# Antibody variants against ribonuclease P protein

The target is the ribonuclease P protein component from Planctomycetota: MDTIRYTFTKAERLLRKKEFDKVFDEGTVFKNKFLVLYVAPGAQKCSRMGLVVSKKIGNAVRRNRVKRLLREVFRLNKNRLTVPVDIVIIPRNTFTSSLKLFDISAGFQQAIHQINKNFANEIHHN

The starting antibody Fv, with each chain numbered sequentially: VH: QVQLQQSGPRLVRPSQTLSLTCAISGDTDAALGGPRSWIRQSPSRGLEWLGRTSLLLPGSNEYAVSVKSRITVNPDTSRNQFTLQLNSVTPEDTALYYCARKGDGPYQDGFAYWGQGTLVTVSS VL: QSALTQPASVSGSPGQSITISCTGTSSDVGNLKYLTWYQQHPDKAPKVLLYYVSNRPSGVSSRFSGSKSGNTASLTISGLQAEDQADYHCSSKVSISRYVFGGGTKLTVL

The predicted pose of the binder on its target:
């Protein structure tokens, strides 16, 4: 009896500039205390994520820690998405060095709830 | 809260370069900084989207086909600004120039934020 | 030619309803899914009235409504008022990151 595995593969990453551009141009913006999410209808069968971490967040070590934390949040919560979406996640300047996975998970899950509501209507219109 | 303030000369001679700057205030959170556009308006052509850049993604530029050979839009992230340069202008480039960006809410693809406009006259 | 066609002018009397059309003339504008309407008073920047065909931003009167049929979007202004006298523009995406505008419609309130 296997549990659901929470892997994060290369296919689930937005990597190319054109992919980010599409999400910024077509995406719906969702925001909470620590994060802004740009979310567009998925171009692939699985949901994908990309990150934009400003130099205002901190030095390279700090930005890499933030990136790892945000990948972890996506990896553990992506199965809550009911439709494939492409998401760009941007930490706000309120995102402090002391934040842990637990501190941002509830806000991320609430954002997924809103994403699912908004993109359910997209399916019916197409 | 987000405000766009334009600056630049209002008179440009034919064959010279039109140069305008748009300064962004109230948007201290880089997460709210999607693409930034330039749009112009003239009696003969109405509103005309010219091009855009991104303060978040360096090198992310797109231009209208009609001006692609003459236009450059440059971000300046350190000053929260972006510029328009339009080379080799003619009197047909006389227009009211706006900087703008789209709204932040769900499905808001329209330009919700506009600068005050700069009327640029191209004349000898 | 513009990929979006609007009538040059329309007129109406106070209290009437009027409709302004915006017709896509190119496959690039698709079915007008991302159609936006702007109102522009003299010497002012355009202001979004409707986005995504029919969605009203906060602060926009319910007298303004939008619809589409085929390749034509319509802006309807009910209960016409003097302050509705303005230019009205439609716009749409033509691709990722690129936009076109209609030629604009001058509304005169008689």
């Amino acid at each position: 009896m296997d549990t659901i595995r929470y892997t994060f593969t290369k296919a689930e990453r937005l990597l190319r500039k054109k992919e980010f551009d599409k999400v910024f141009d077509e995406g719906t913006v969702f925001k909470n205390k620590f994060l802004v999410l740009y979310v567009a209808p998925g171009a692939q069968k699985c949901s994908r994520m990309g990150l934009v971490v400003s130099k205002k967040i901190g030095n390279a070590v700090r930005r890499n820690r933030v990136k790892r934390l945000l990948r972890e949040v996506f990896r553990l919560n992506k199965n809550r998405l009911t439709v494939p979406v492409d998401i760009v996640i941007i930490p706000r300047n309120t995102f402090t060095s002391s934040l842990k996975l637990f501190d941002i998970s509830a806000g991320f899950q609430q954002a997924i709830h809103q994403i699912n509501k908004n993109f359910a209507n997209e399916i019916h219109h197409n | 809260q987000v405000q766009l303030q334009q600056s630049g000369p209002r008179l440009v001679r034919p064959s010279q370069t039109l140069s305008l700057t748009c300064a962004i205030s109230g948007d201290t959170d880089a997460a709210l900084g999607g693409p930034r556009s330039w749009i112009r308006q003239s009696p003969s052509r109405g509103l005309e989207w010219l091009g855009r850049t991104s303060l978040l993604l360096p090198g992310s530029n797109e231009y209208a086909v009609s001006v692609k050979s003459r236009i450059t839009v440059n971000p300046d992230t350190s000053r929260n600004q972006f510029t328009l340069q339009l080379n080799s202008v003619t009197p047909e480039d006389t227009a009211l120039y706006y900087c703008a960006r789209k709204g932040d809410g769900p499905y808001q693809d329209g330009f919700a934020y506009w600068g005050q406009g700069t009327l640029v006259t191209v004349s000898s | 030619q513009s990929a979006l066609t609007q009538p040059a002018s329309v007129s109406g009397s106070p209290g009437q309803s009027i409709t302004i059309s915006c017709t896509g003339t190119s496959s690039d504008v698709g079915n007008l899914k991302y159609l936006t309407w702007y109102q522009q008073h003299p010497d002012k920047a355009p202001k979004v009235l409707l986005y995504y065909v029919s969605n009203r931003p906060s602060g926009v009167s319910s007298r303004f409504s939008g619809s589409k049929s085929g390749n034509t979007a319509s802006l309807t202004i009910s209960g016409l008022q003097a302050e509705d006298q303005a230019d009205y523009h439609c716009s749409s995406k033509v691709s990722i990151s690129r936009y076109v505008f209609g030629g604009g419609t001058k509304l005169t309130v008689l």

All structures and outcomes here are computed predictions, not measurements, and real binding may differ.

1. Heavy P106, in CDR-H3, rests against target T28. What does the swap P106R do? It gives a far better predicted binder, which becomes the baseline. The arginine hydrogen-bonds to the backbone of target N118 and lies against F119, while heavy P35 gains contact with target D25. The long side chain probably helps by reaching a helix that proline cannot.

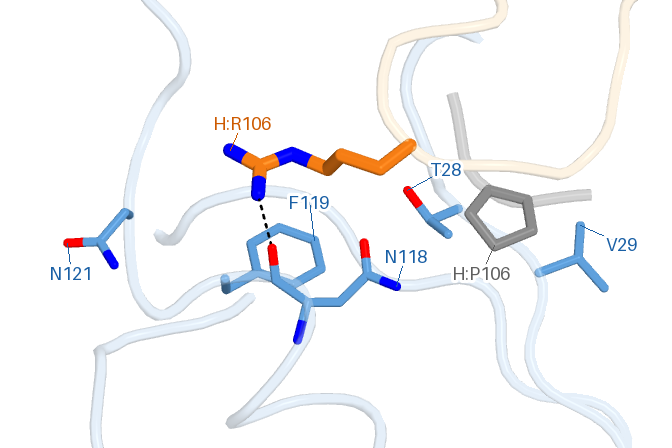
Heavy P106R beside target T28, N118 and F119, with the old side chain gray, the new one orange and target residues blue. These views use one predicted model apiece and draw its polar contacts as dashes; the text goes by what most predictions agree on, which may be fewer bonds.

2. Heavy L56, in CDR-H2, touches target F24. How does L56F compare? This swap is predicted to destabilize the complex, so leucine stays. The ring meets target V52 instead of F24. Although heavy R52 gains a salt bridge to target D21, the rigid aromatic group may fit this hydrophobic patch less well than leucine.

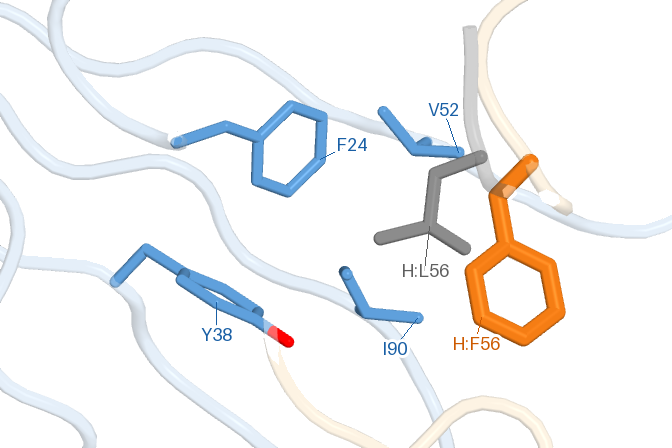
Heavy L56F among target F24, Y38, V52 and I90.

3. Light R98, in CDR-L3, has no consistent contact with the target. Does R98V matter? Predicted binding is about the same, and the baseline stands. Valine also stays clear of the target, which may be why the position tolerates it. Some heavy-chain contacts rearrange, with no evident net effect.

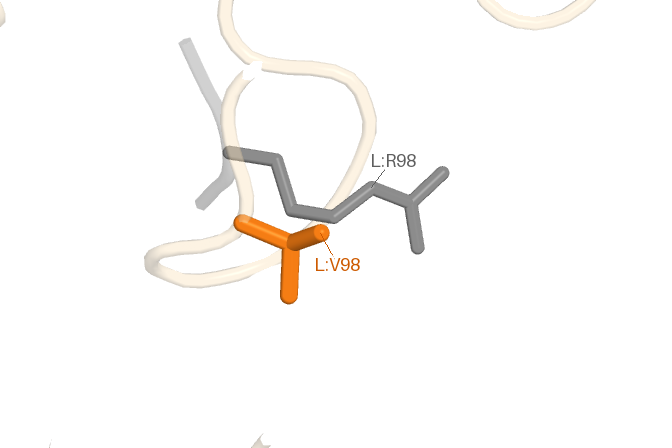
Light R98V, with no target residue near enough to show.

4. Light S97, next door, hydrogen-bonds to target D25. What follows from S97G? The predicted stability hardly changes, and this step is not carried forward. Glycine bonds to D25 through its backbone, which suggests that the serine hydroxyl is dispensable. Meanwhile, heavy R52 moves its salt bridge from target D25 to D21.

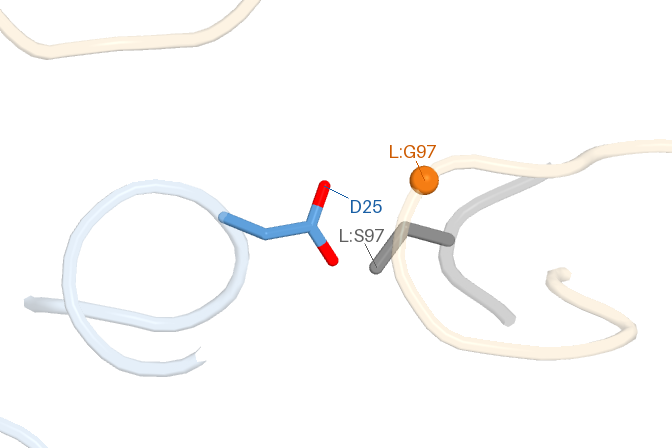
Light S97G next to target D25.

5. What if heavy L56, still against target F24, undergoes the swap L56W? The variant is a poorer predicted binder and is set aside. Tryptophan touches target F24, V52 and I90, so broader contact is no guarantee of improvement. With both aromatics falling short of leucine, shape seems to matter more here than hydrophobic bulk.

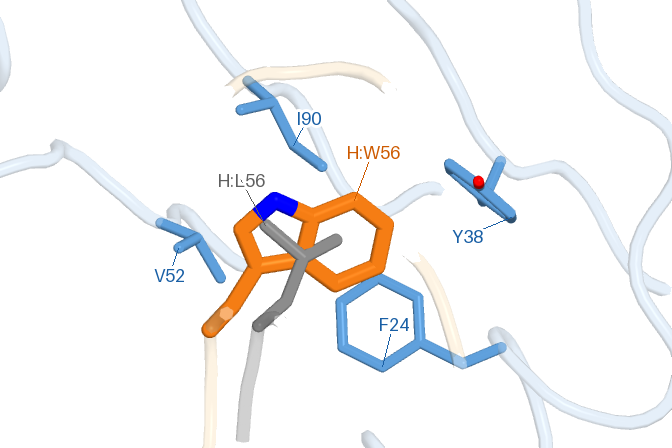
Heavy L56W with target F24, Y38, V52 and I90.

6. Heavy D104, in CDR-H3, leans on target V29, and their backbones share a hydrogen bond. How does D104G fare? It is predicted to destabilize the complex, and aspartate is retained. The backbone bond survives, but the packing against V29 disappears. Glycine may also loosen a loop that has to lie alongside a target strand.

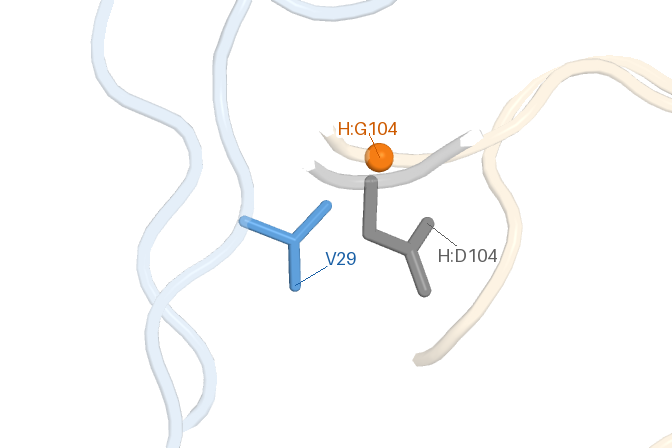
Heavy D104G beside target V29.

7. Heavy L57, in CDR-H2, sits against target F20 and F24. What is the effect of L57K? The result is a poorer predicted binder, leaving the baseline unchanged. Lysine finds no lasting partner on the target. Burying its charge against aromatic rings would be costly, which probably explains why it does not take leucine's place.

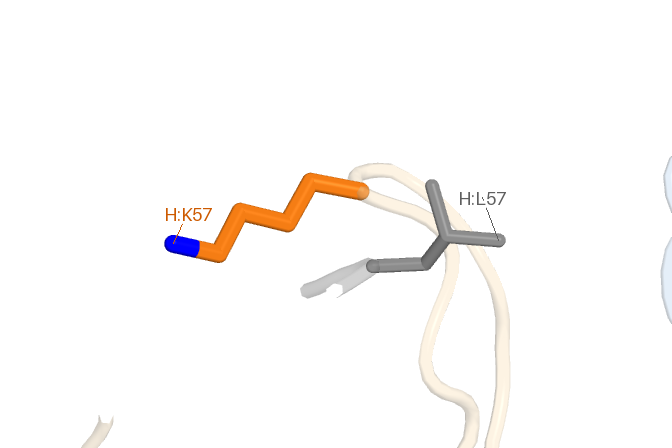
Heavy L57K, with the old binder overlaid on the new pose and no target residue close enough to draw.

8. Heavy S54, also in CDR-H2, makes no regular contact with the target. What does S54V bring? It is predicted to stabilize the complex and joins heavy P106R in the baseline. Valine settles against target F24, plausibly extending the hydrophobic surface that this loop offers. Salt bridges shift too: heavy R52 trades target D25 for D21, and light K93 pairs with D25.

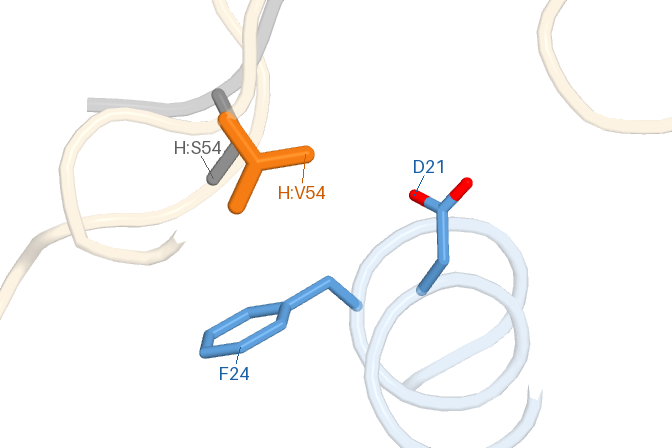
Heavy S54V near target D21 and F24.

9. Heavy L32, in CDR-H1, has no persistent target contact in this baseline. Does L32D make a difference? It yields a poorer predicted binder and is dropped. Aspartate finds no partner either, and heavy K102 switches its hydrogen bond from the backbone of target G27 to that of D25. These contacts do not clearly explain the loss.

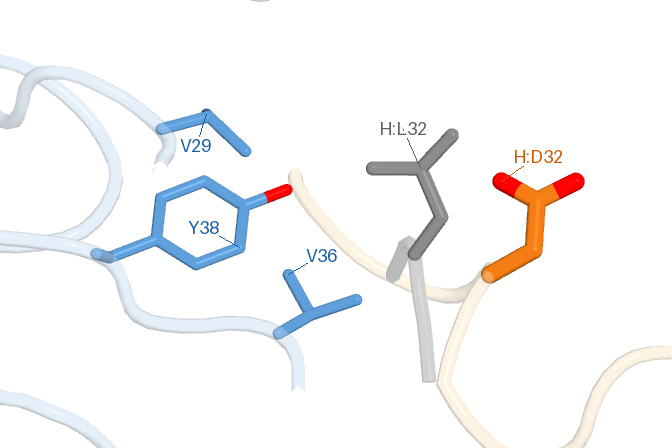
Heavy L32D with target V29, V36 and Y38.

10. Heavy V54 now touches target F24. What happens with V54P? Proline is predicted to destabilize the complex, so valine remains. Position 54 loses its hold on the target, and heavy L57 also comes away from target F20 and F24. Proline's constrained backbone probably reshapes CDR-H2, and a new contact between heavy P58 and target F20 apparently does not compensate.

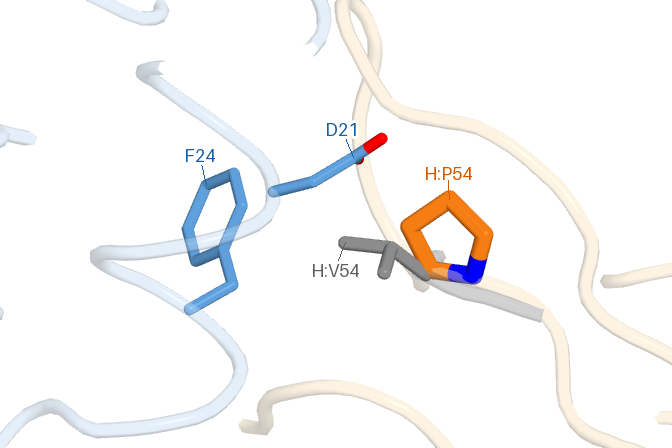
Heavy V54P near target D21 and F24.

11. Heavy D104 still has its backbone bond and packing with target V29. How does D104S compare? This is a poorer predicted binder, and the baseline keeps aspartate. Serine preserves both interactions, so lost packing cannot explain the serine and glycine results together. Polar contacts vanish elsewhere, including the bond from heavy K102 to the backbone of target G27. Aspartate may help position the loop, though the local contacts leave the cause open.

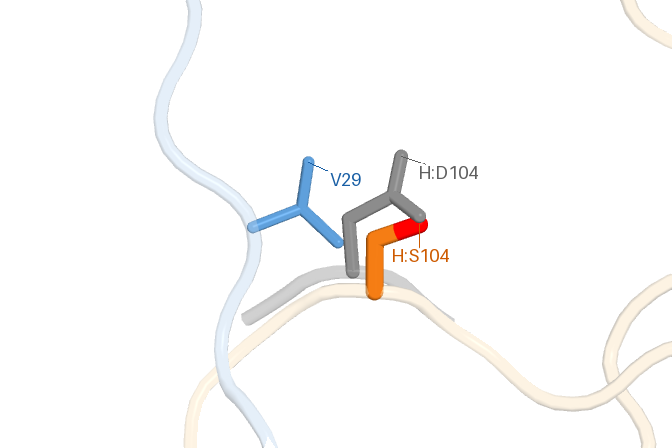
Heavy D104S beside target V29.

12. Heavy R52, in CDR-H2, forms a salt bridge with target D21. What comes of R52G? The variant is a far poorer predicted binder and is discarded. The antibody can no longer be placed reliably on the target, so no new contacts can be assigned. Arginine probably anchors it to the acidic helix bearing target D21 and D25, although glycine's flexibility could also contribute to the loss.

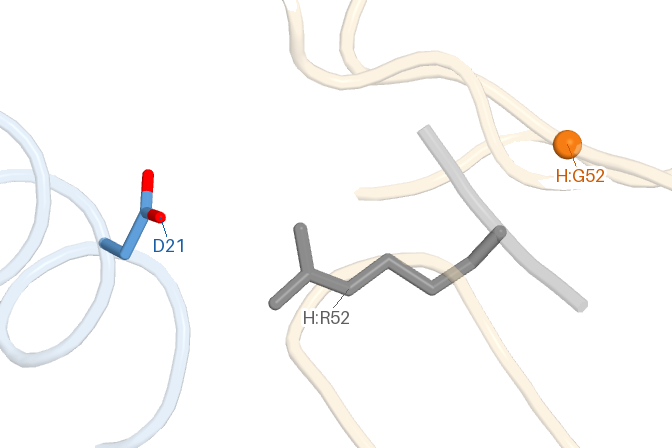
Heavy R52G with target D21.

13. Light I96, in CDR-L3, lies against target K22 and D25. How does the complex respond to I96T? Its predicted stability is essentially unchanged, and isoleucine stays. Threonine makes no sustained contact, and heavy R52 replaces light K93 as the salt-bridge partner of target D25. The isoleucine's packing seems to add little, or the rearrangement offsets its loss.

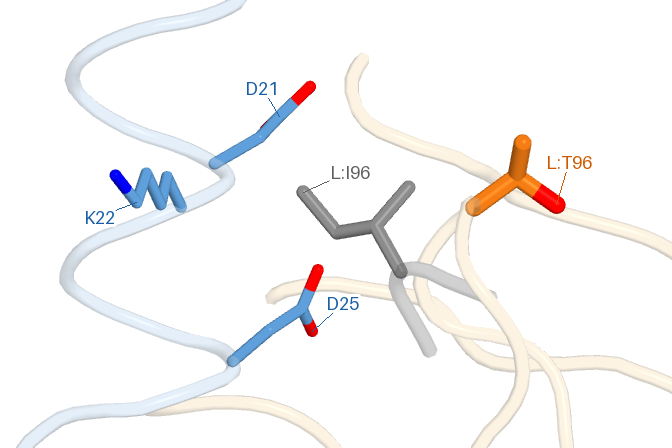
Light I96T near target D21, K22 and D25.

14. Light S97 now hydrogen-bonds to target D25 through both backbone and side chain. What does S97G do on this baseline? Here it is predicted to stabilize the complex, and it is kept. Glycine retains the backbone bond, and heavy L57 gains contact with target K17. The same swap was neutral in step 4, and the baselines differ only by heavy S54V. Perhaps glycine allows a small adjustment that pays off only with that valine present.

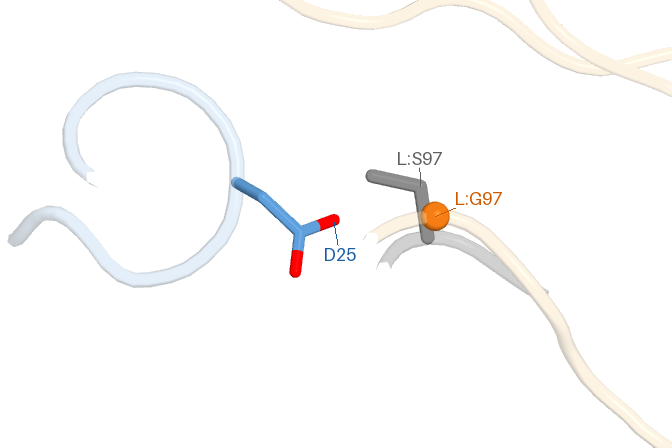
Light S97G alongside target D25.

The best design overall carries heavy S54V + heavy P106R + light S97G and is a far better predicted binder than the start: VH: QVQLQQSGPRLVRPSQTLSLTCAISGDTDAALGGPRSWIRQSPSRGLEWLGRTVLLLPGSNEYAVSVKSRITVNPDTSRNQFTLQLNSVTPEDTALYYCARKGDGRYQDGFAYWGQGTLVTVSS VL: QSALTQPASVSGSPGQSITISCTGTSSDVGNLKYLTWYQQHPDKAPKVLLYYVSNRPSGVSSRFSGSKSGNTASLTISGLQAEDQADYHCSSKVSIGRYVFGGGTKLTVL

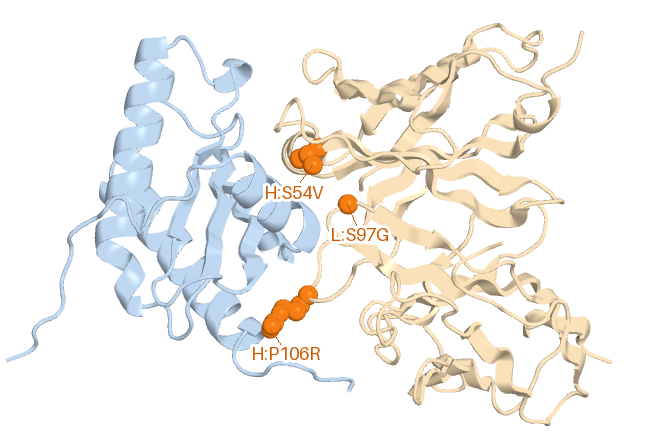
The whole final complex, with the target pale blue, the binder pale orange and side chains that differ from the start as orange spheres.

The predictions favor aliphatic side chains in CDR-H2 over the hydrophobic patch of target F20, F24, V52 and I90: valine at heavy 54 and leucines at heavy 56 and 57. Beside that patch, target D21 and D25 pair with heavy R52 and light K93, and the arginine appears essential. With heavy V54 present, glycine is preferred at light 97, where the backbone alone can bond to target D25.

In CDR-H3, the predictions favor aspartate at heavy 104 against target V29, and arginine at heavy 106, which reaches target N118, F119 and E122 in the best design. Light 96 and 98 tolerate the swaps tried. The changes to avoid, all in the heavy chain, are phenylalanine or tryptophan at 56, lysine at 57, proline at 54, aspartate at 32, glycine or serine at 104 and, above all, glycine in place of R52.